The target was large ribosomal subunit protein mL53.

Target sequence: MAAALARLGLRPVKQVRVQFCPFEKNVESTRTFLQTVSSEKVRSTNLNCSVIADVRHDGSEPCVDVLFGDGHRLIMRGAHLTALEMLTAFASHIRARDAAGSGDKPGADTGR

Starting binder: PSNEEIVERQLAELRASLEAMYHAFLARKAREEGASPEELAALEAEYRRLIDDFIRLFRPILTFKAKNGANFELKFDESQ

Predicted starting complex, target first:
């Protein structure tokens, strides 16, 4: 399932900030999200996308904060979401922006 | 410097940062949550293992950055 999302591209993504406390129990999904977006195939799609791993030990809840090139921001609280849920939402937002830019998808020609 | 040297330096900095944070975290557990000496010993063993797992997580990410120039930044909780 995560491998199917490996076709995911970071071209419309300006920044991904992943925050977690590695010592806490509820960080597995956020850790997996970081591993997936940092995988060789995904990272190779946009080496200039800023990926930040914000490591804490203060008990704060895990969070994924995505900034897209168009200024839109997607914030996902990893304590309440599975990795699949976060990757699916991330992929959907990427597809919406790729479709607008590529011109290959129906109904996506509203911006650039 | 070689890519291996860059990565090992970054991982050494990461381990040092995690070890520095570790004592403060245990002290907080002892004071704020009233952890027993037995619980603190268990946490201590678990955190050492988790530090190793954390290093294992970031080694391939930092290696890819060093090889390919990917824009990746690792920040530590500096407690400001």
């Amino acid at each position: 399932m995560a491998a199917a999302l490996a076709r995911l591209g970071l071209r419309p993504v300006k920044q991904v900030r992943v925050q977690f406390c590695p010592f806490e129990k509820n960080v597995e999904s956020t850790r997996t999200f970081l591993q997936t977006v940092s995988s060789e195939k995904v990272r190779s799609t946009n080496l200039n996308c800023s990926v930040i791993a914000d490591v804490r030990h203060d008990g704060s809840e895990p969070c994924v904060d995505v900034l897209f090139g168009d200024g839109h921001r997607l914030i996902m609280r990893g304590a309440h979401l599975t990795a699949l849920e976060m990757l699916t939402a991330f992929a959907s937002h990427i597809r919406a922006r790729d479709a607008a830019g590529s011109g290959d998808k129906p109904g996506a020609d509203t911006g650039r | 410097p070689s890519n291996e040297e860059i990565v090992e330096r970054q991982l050494a900095e990461l381990r040092a940062s995690l070890e520095a944070m570790y004592h403060a975290f245990l002290a907080r557990k002892a004071r704020e949550e009233g952890a027993s000496p037995e619980e603190l010993a268990a946490l201590e063993a678990e955190y050492r293992r988790l530090i190793d797992d954390f290093i294992r997580l970031f080694r391939p990410i930092l290696t890819f950055k060093a090889k390919n120039g990917a824009n990746f930044e690792l920040k530590f909780d500096e407690s400001q």

All structures and outcomes here were computed predictions, and none was checked by experiment.

## Mutant 1: R28K+F58L

In the binder's first helix, R28 only grazed target H57, D58 and G59, while F58, in the second helix, lay against target F20, L34 and A53. In the model, R28K+F58L appeared to leave binding no better or worse, so the starting design remained the baseline. Neither new residue held a steady contact with the target. That suggested the rest of the interface could manage without the packing of F58.

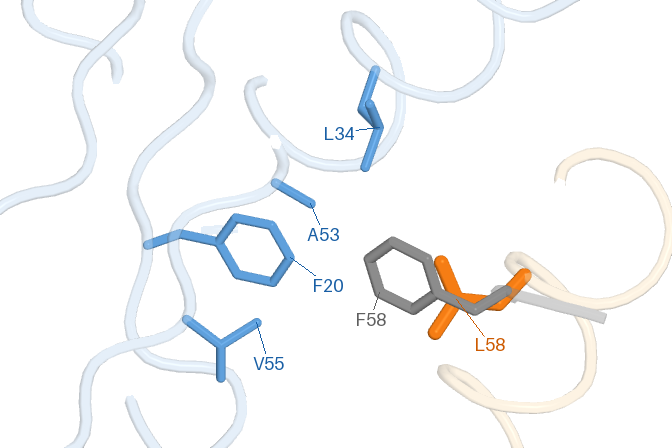
F58L beside target F20, L34, A53 and V55, with the old side chain in gray, the new one in orange and target residues in blue. Throughout, dashed lines are the polar contacts of just the one model drawn; the text follows the consensus of the predictions, so the two can differ.

## Mutant 2: A24Y

A24, in the binder's first helix, just reached target H57. With A24Y in place, the binder was predicted to bind about as before, and the baseline stood. The tyrosine made equally slight contact with H57, and binder D77 lost its hydrogen bond to that histidine. The larger ring apparently found no useful surface to cover.

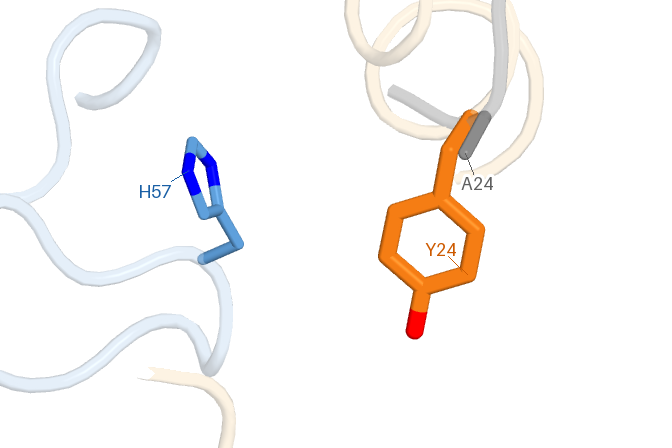
A24Y near target H57, with the old binder superimposed on the new pose.

## Mutant 3: D77P

D77, in the loop after the binder's strand, made a backbone hydrogen bond with target V55 and both touched and hydrogen-bonded to target H57. Predicted binding stayed put with D77P, and the mutant was set aside. Proline, which has no amide hydrogen, gave up those bonds and rested against target V55, R56 and H57. Elsewhere, binder L18 met target F23 and binder F64 met target S44, so added packing may have offset the lost bonds.

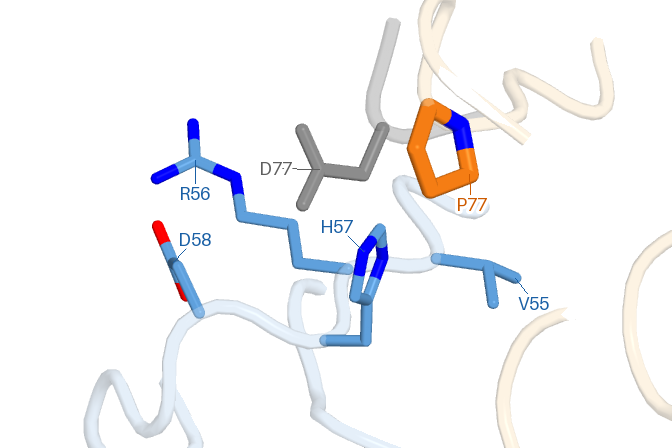
D77P with target V55, R56, H57 and D58.

## Mutant 4: F25S+A70Q

Binder F25, in the first helix, brushed target F23 and E24, and A70, in the loop before the strand, brushed target R43 and L47. In the model, F25S+A70Q appeared to make binding worse, and the pair was dropped. S25 had no lasting contact, although binder L18 gained one with target F23. Q70 leaned on target R43 and hydrogen-bonded to it, but binder N71 lost its backbone bonds to target R43 and L47 and its contact with N48. The glutamine may have displaced the loop, though the serine could also have contributed.

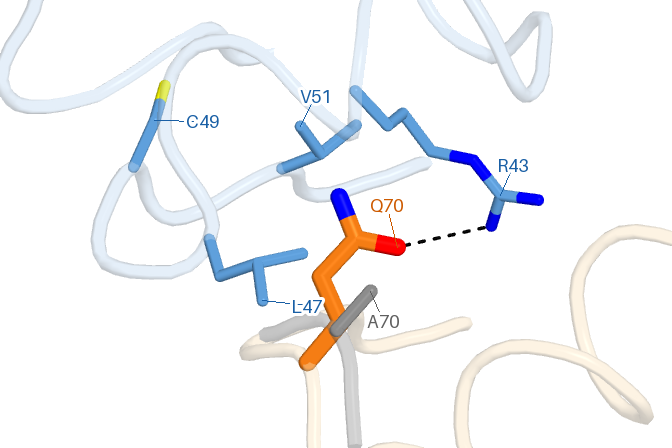
A70Q with target R43, L47, C49 and V51.

## Mutant 5: F54Y

F54, in the binder's second helix, sat against target F20 and P22. Once F54Y was made, the binder was predicted to bind more tightly, and this became the baseline. The tyrosine kept that packing, reached target R31 and hydrogen-bonded to the backbone of P22. The added hydroxyl probably explained the gain, supplying a polar anchor without sacrificing the fit of the ring.

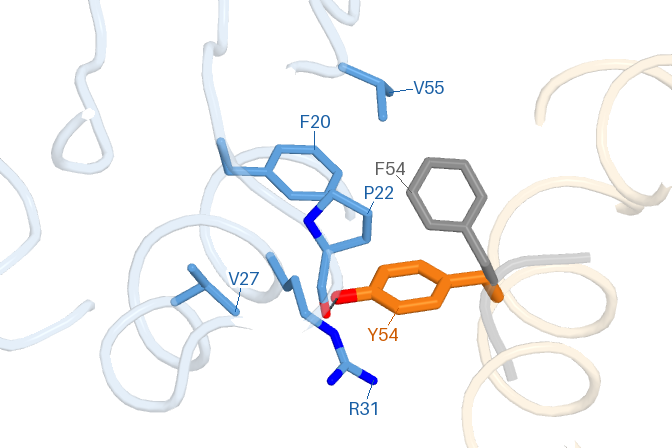
F54Y among target F20, P22, V27, R31 and V55.

## Mutant 6: Y22M

Binder Y22, in the first helix, rested on target F23. Computed binding went up with Y22M, which was carried forward. The methionine touched the same phenylalanine, while binder D77 now lay against target R56 and near the like charge of target D58. A flexible, nonpolar side chain may have fitted the F23 ring more comfortably, but the contacts alone did not explain the gain.

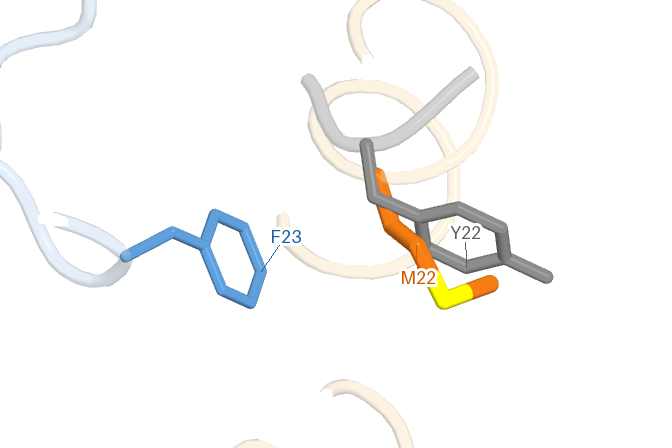
Y22M beside target F23.

## Mutant 7: D77G

In this baseline, the binder's loop residue D77 bonded to the backbone of target V55, touched R56 and sat near D58. In the model, D77G seemed to leave binding much the same, and it was not kept. Glycine preserved the backbone bond while shedding both the R56 contact and the likely charge repulsion. Those effects may have cancelled, or the side chain may simply have mattered little.

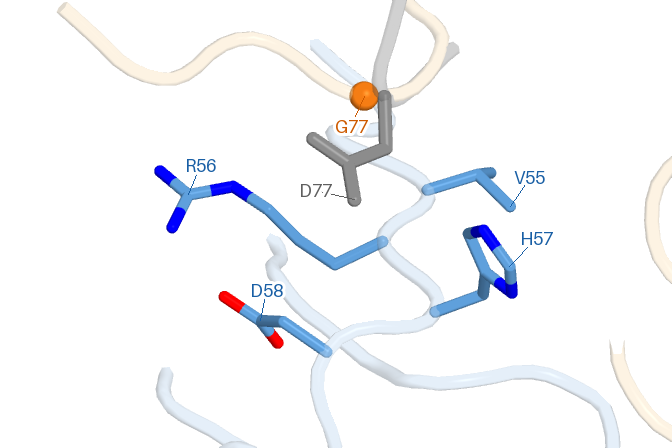
D77G with target V55, R56, H57 and D58.

## Mutant 8: L74G+K75F

In the binder's strand, L74 touched target A53, while K75 lay across target I52 and made backbone hydrogen bonds with A53 and V55. With L74G+K75F, the binder was predicted to bind far more loosely, and the baseline was retained. G74 scarcely reached A53, and F75 kept only the V55 bond. Farther away, binder N71 lost its hold on target L47 and N48, and binder F64 lost target S44. Glycine is a poor strand former and may have loosened the pairing between the chains, but its effect could not be separated from that of K75F.

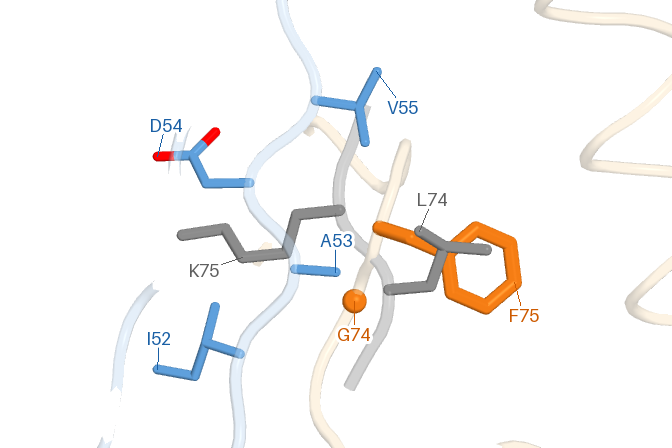
L74G+K75F alongside target I52, A53, D54 and V55.

## Mutant 9: Q10K

Q10, in the binder's first helix, had no consistent contact with the target. Modelled binding held steady with Q10K, and the baseline was unchanged. The lysine found no partner either, as one would expect away from the interface. Binder D77 no longer sat close to target D58, to no evident benefit.

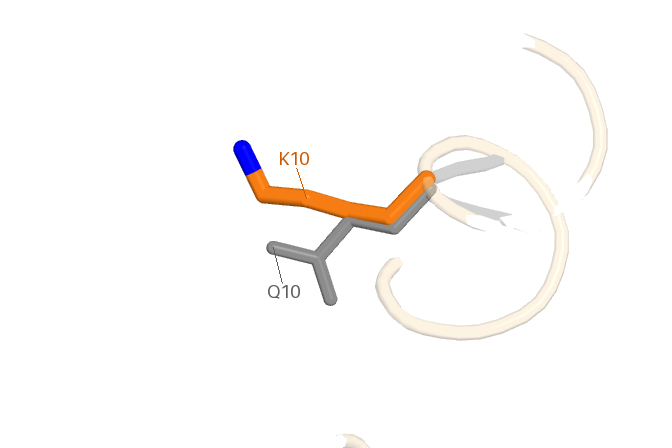
Q10K, with no target residue near enough to be drawn.

## Mutant 10: E73I+S79V

Binder E73 paired through its strand backbone with target V51 and A53, whereas S79, in the terminal loop, had no regular partner. In the model, E73I+S79V appeared to improve binding, and both mutations entered the baseline. I73 kept the pairing and added side-chain contact with target I52, while V79 and binder D77 settled against target H57. Binder L57 and L74 lost touch with target Q35 and A53, respectively. Isoleucine suits both a strand and a nonpolar neighbour, but the new packing from either mutation could have produced the gain.

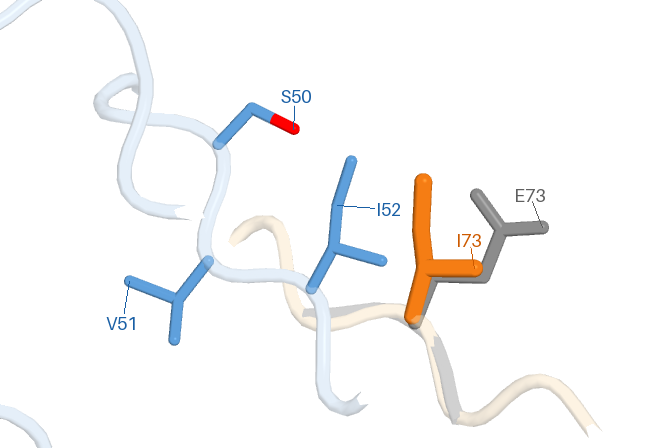
E73I alongside target S50, V51 and I52.

## Mutant 11: A70F

The binder's small loop residue A70 made only glancing contact with target R43 and L47. Once A70F was introduced, the predicted binding was far weaker, and the mutation was discarded. The ring pressed against target R43, L47 and V51, and the backbone of binder I61 gained a bond to R43. However, binder N71 lost its backbone bonds to R43 and L47, and binder N68 lost contact with L47. The same N71 bonds had vanished in the mutant containing A70Q, suggesting that bulk here pushed the loop out of position.

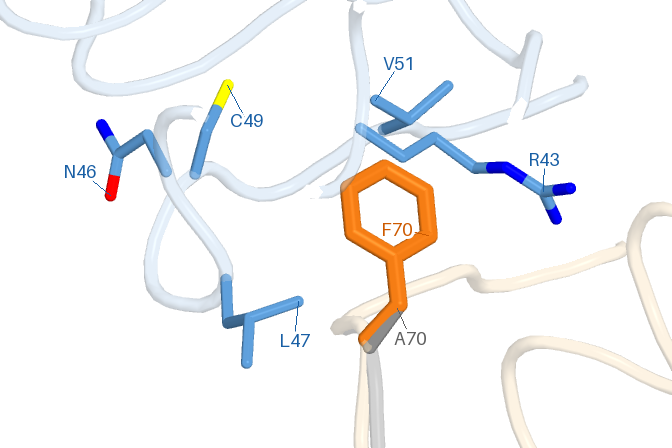
A70F among target R43, N46, L47, C49 and V51.

## Mutant 12: F25K+D77P

By now, F25 in the binder's first helix lay against target F23 and E24. Binder loop residue D77 hydrogen-bonded to target V55 and H57, touched R56 and H57, and sat near D58. Predicted binding rose with F25K+D77P, which became the baseline. K25 kept the F23 contact and formed a salt bridge with E24, while P77 only skimmed V55. Binder L18 and L57 picked up target F23 and Q35, respectively, and binder M21 lost V55. Since D77P alone had made little difference, the salt bridge was the likelier cause, though that earlier test used a different baseline.

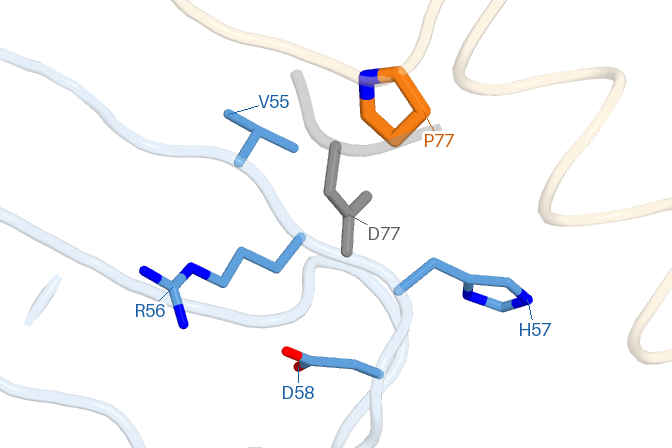
D77P beside target V55, R56, H57 and D58.

## Mutant 13: E46N+K75Q

E46, in the binder's second helix, had no stable target contact, while K75 in its strand touched target I52 and paired with A53 and V55. In the model, E46N+K75Q appeared neither to help nor to harm binding, and the pair was left behind. N46 likewise found no partner, and Q75 lost the I52 contact but kept the backbone bonds. The backbone at position 75 therefore seemed more important than the lysine side chain.

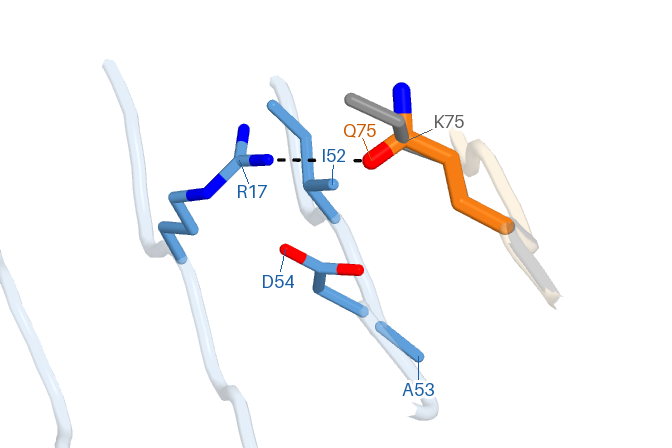
K75Q with target R17, I52, A53 and D54.

## Mutant 14: L57F

L57, in the binder's second helix, met Q35 on a target helix. With L57F, the binder was expected to hold the target about as before, so leucine stayed. The phenylalanine spread across target R31, L34 and Q35, and binder D53 formed a salt bridge with R31, while binder K75 lost target I52. The contacts did not reveal why this broader footprint brought no advantage.

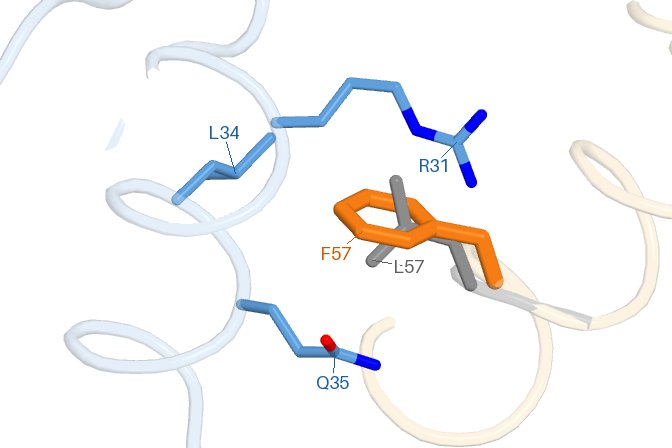
L57F against target R31, L34 and Q35.

## Mutant 15: M21F

Binder M21, in the first helix, spanned target P22, F23 and H57. Computed binding stayed level with M21F, which was not carried forward. Of those partners the phenylalanine kept only H57, which binder P77 now touched as well. Other binder residues around target P22 and F23 may have made the loss tolerable.

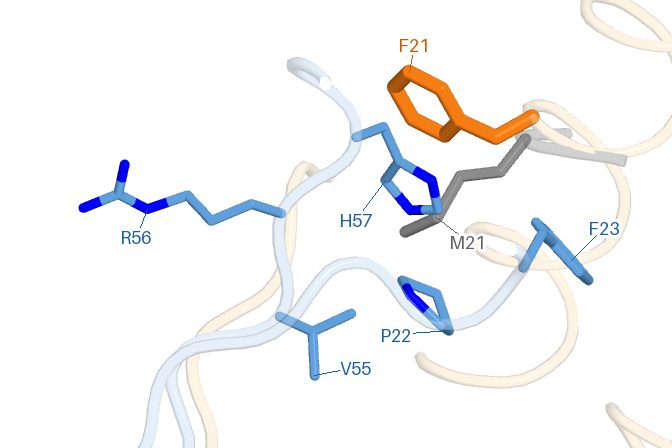
M21F with target P22, F23, V55, R56 and H57.

## Mutant 16: L50A

L50, in the second helix, was among the binder residues surrounding target F23. In the model, L50A appeared to leave binding essentially unchanged, and the baseline kept its leucine. Alanine still reached F23, suggesting that a short side chain provided enough contact at this position.

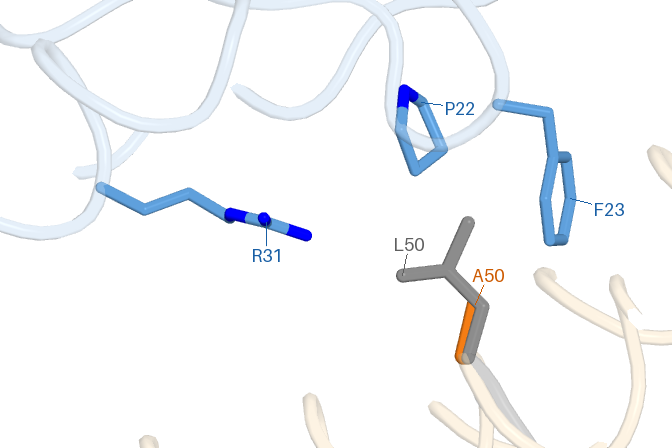
L50A near target P22, F23 and R31.

## Mutant 17: I61H

I61, in the binder's second helix, rested against target S38. Once I61H was made, the binder was predicted to bind much more loosely, and the mutation was rejected. Histidine kept the S38 contact and both touched and hydrogen-bonded to target R43. Meanwhile, binder N71 lost its backbone bond to R43 and its contact with target N48, and binder K75 lost target I52. The polar ring may have drawn the arginine away from the binder's loop.

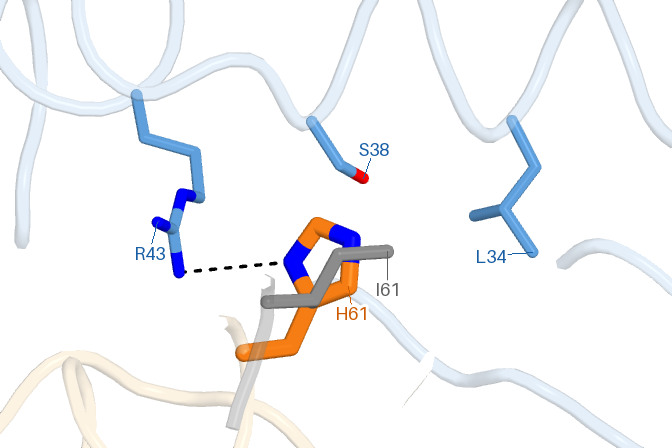
I61H with target L34, S38 and R43.

## Mutant 18: I51W+F64I

In the binder's second helix, I51 touched target F23, and F64 lay across target E40, R43 and L47. Predicted binding went down with I51W+F64I, and neither mutation was kept. W51 hardly reached F23 and I64 retained only E40, although binder F58 and I61 gained contact with target F20 and L34, respectively. Tryptophan may have been too bulky for its site and isoleucine too short for its own, but their effects were not separated.

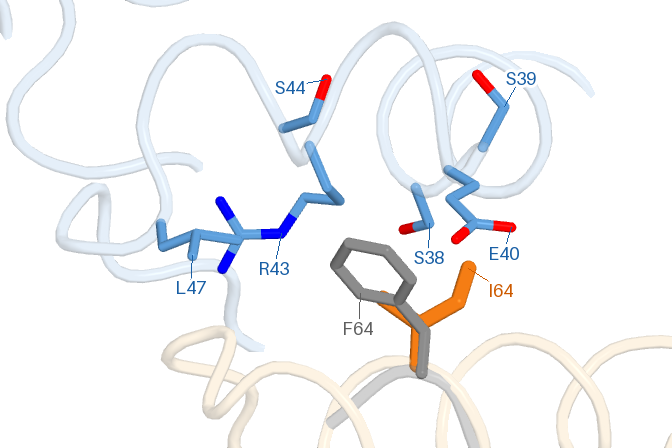
F64I among target S38, S39, E40, R43, S44 and L47.

## The best design and what the predictions favored

The best design was mutant 12, which carried Y22M+F25K+F54Y+E73I+D77P+S79V. It was predicted to bind far better than the starting binder, and its interface was modelled with confidence.

Final binder: PSNEEIVERQLAELRASLEAMMHAKLARKAREEGASPEELAALEAEYRRLIDDYIRLFRPILTFKAKNGANFILKFPEVQ

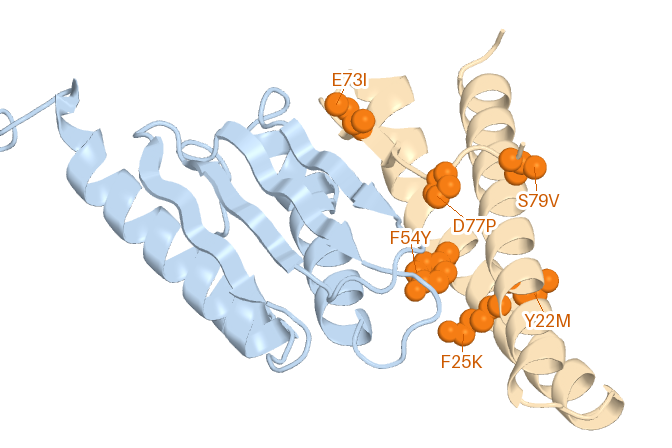
The whole final complex, with the target in pale blue, the binder in pale orange and the side chains that differ from the start as orange spheres.

The predictions favored a largely nonpolar cradle around target P22 and F23, built from binder L18, M21, M22, Y47, L50 and I51. Methionine did better than tyrosine at binder position 22, while positions 21 and 50 tolerated the changes tried. At the rim, the preferred binder residues were a tyrosine at 54, bonding to the backbone of target P22, and probably a lysine at 25, facing target E24.

They also favored an intact binder strand from F72 to K75, with backbone bonds from positions 73 and 75 to target V51, A53 and V55. Branched nonpolar residues at binder positions 73 and 79 helped as a pair, whereas glycine at 74 together with phenylalanine at 75 was very costly. Position 77 was permissive.

Around target S38, R43 and L47, the models preferred a binder with an aliphatic residue at 61, probably an aromatic one at 64, and a small one at 70, leaving the backbone of N71 free to bond to the target. The changes to avoid there were bulk at 70 and histidine at 61: every mutant that gained a contact with target R43 at the expense of binder N71 was predicted to bind more weakly.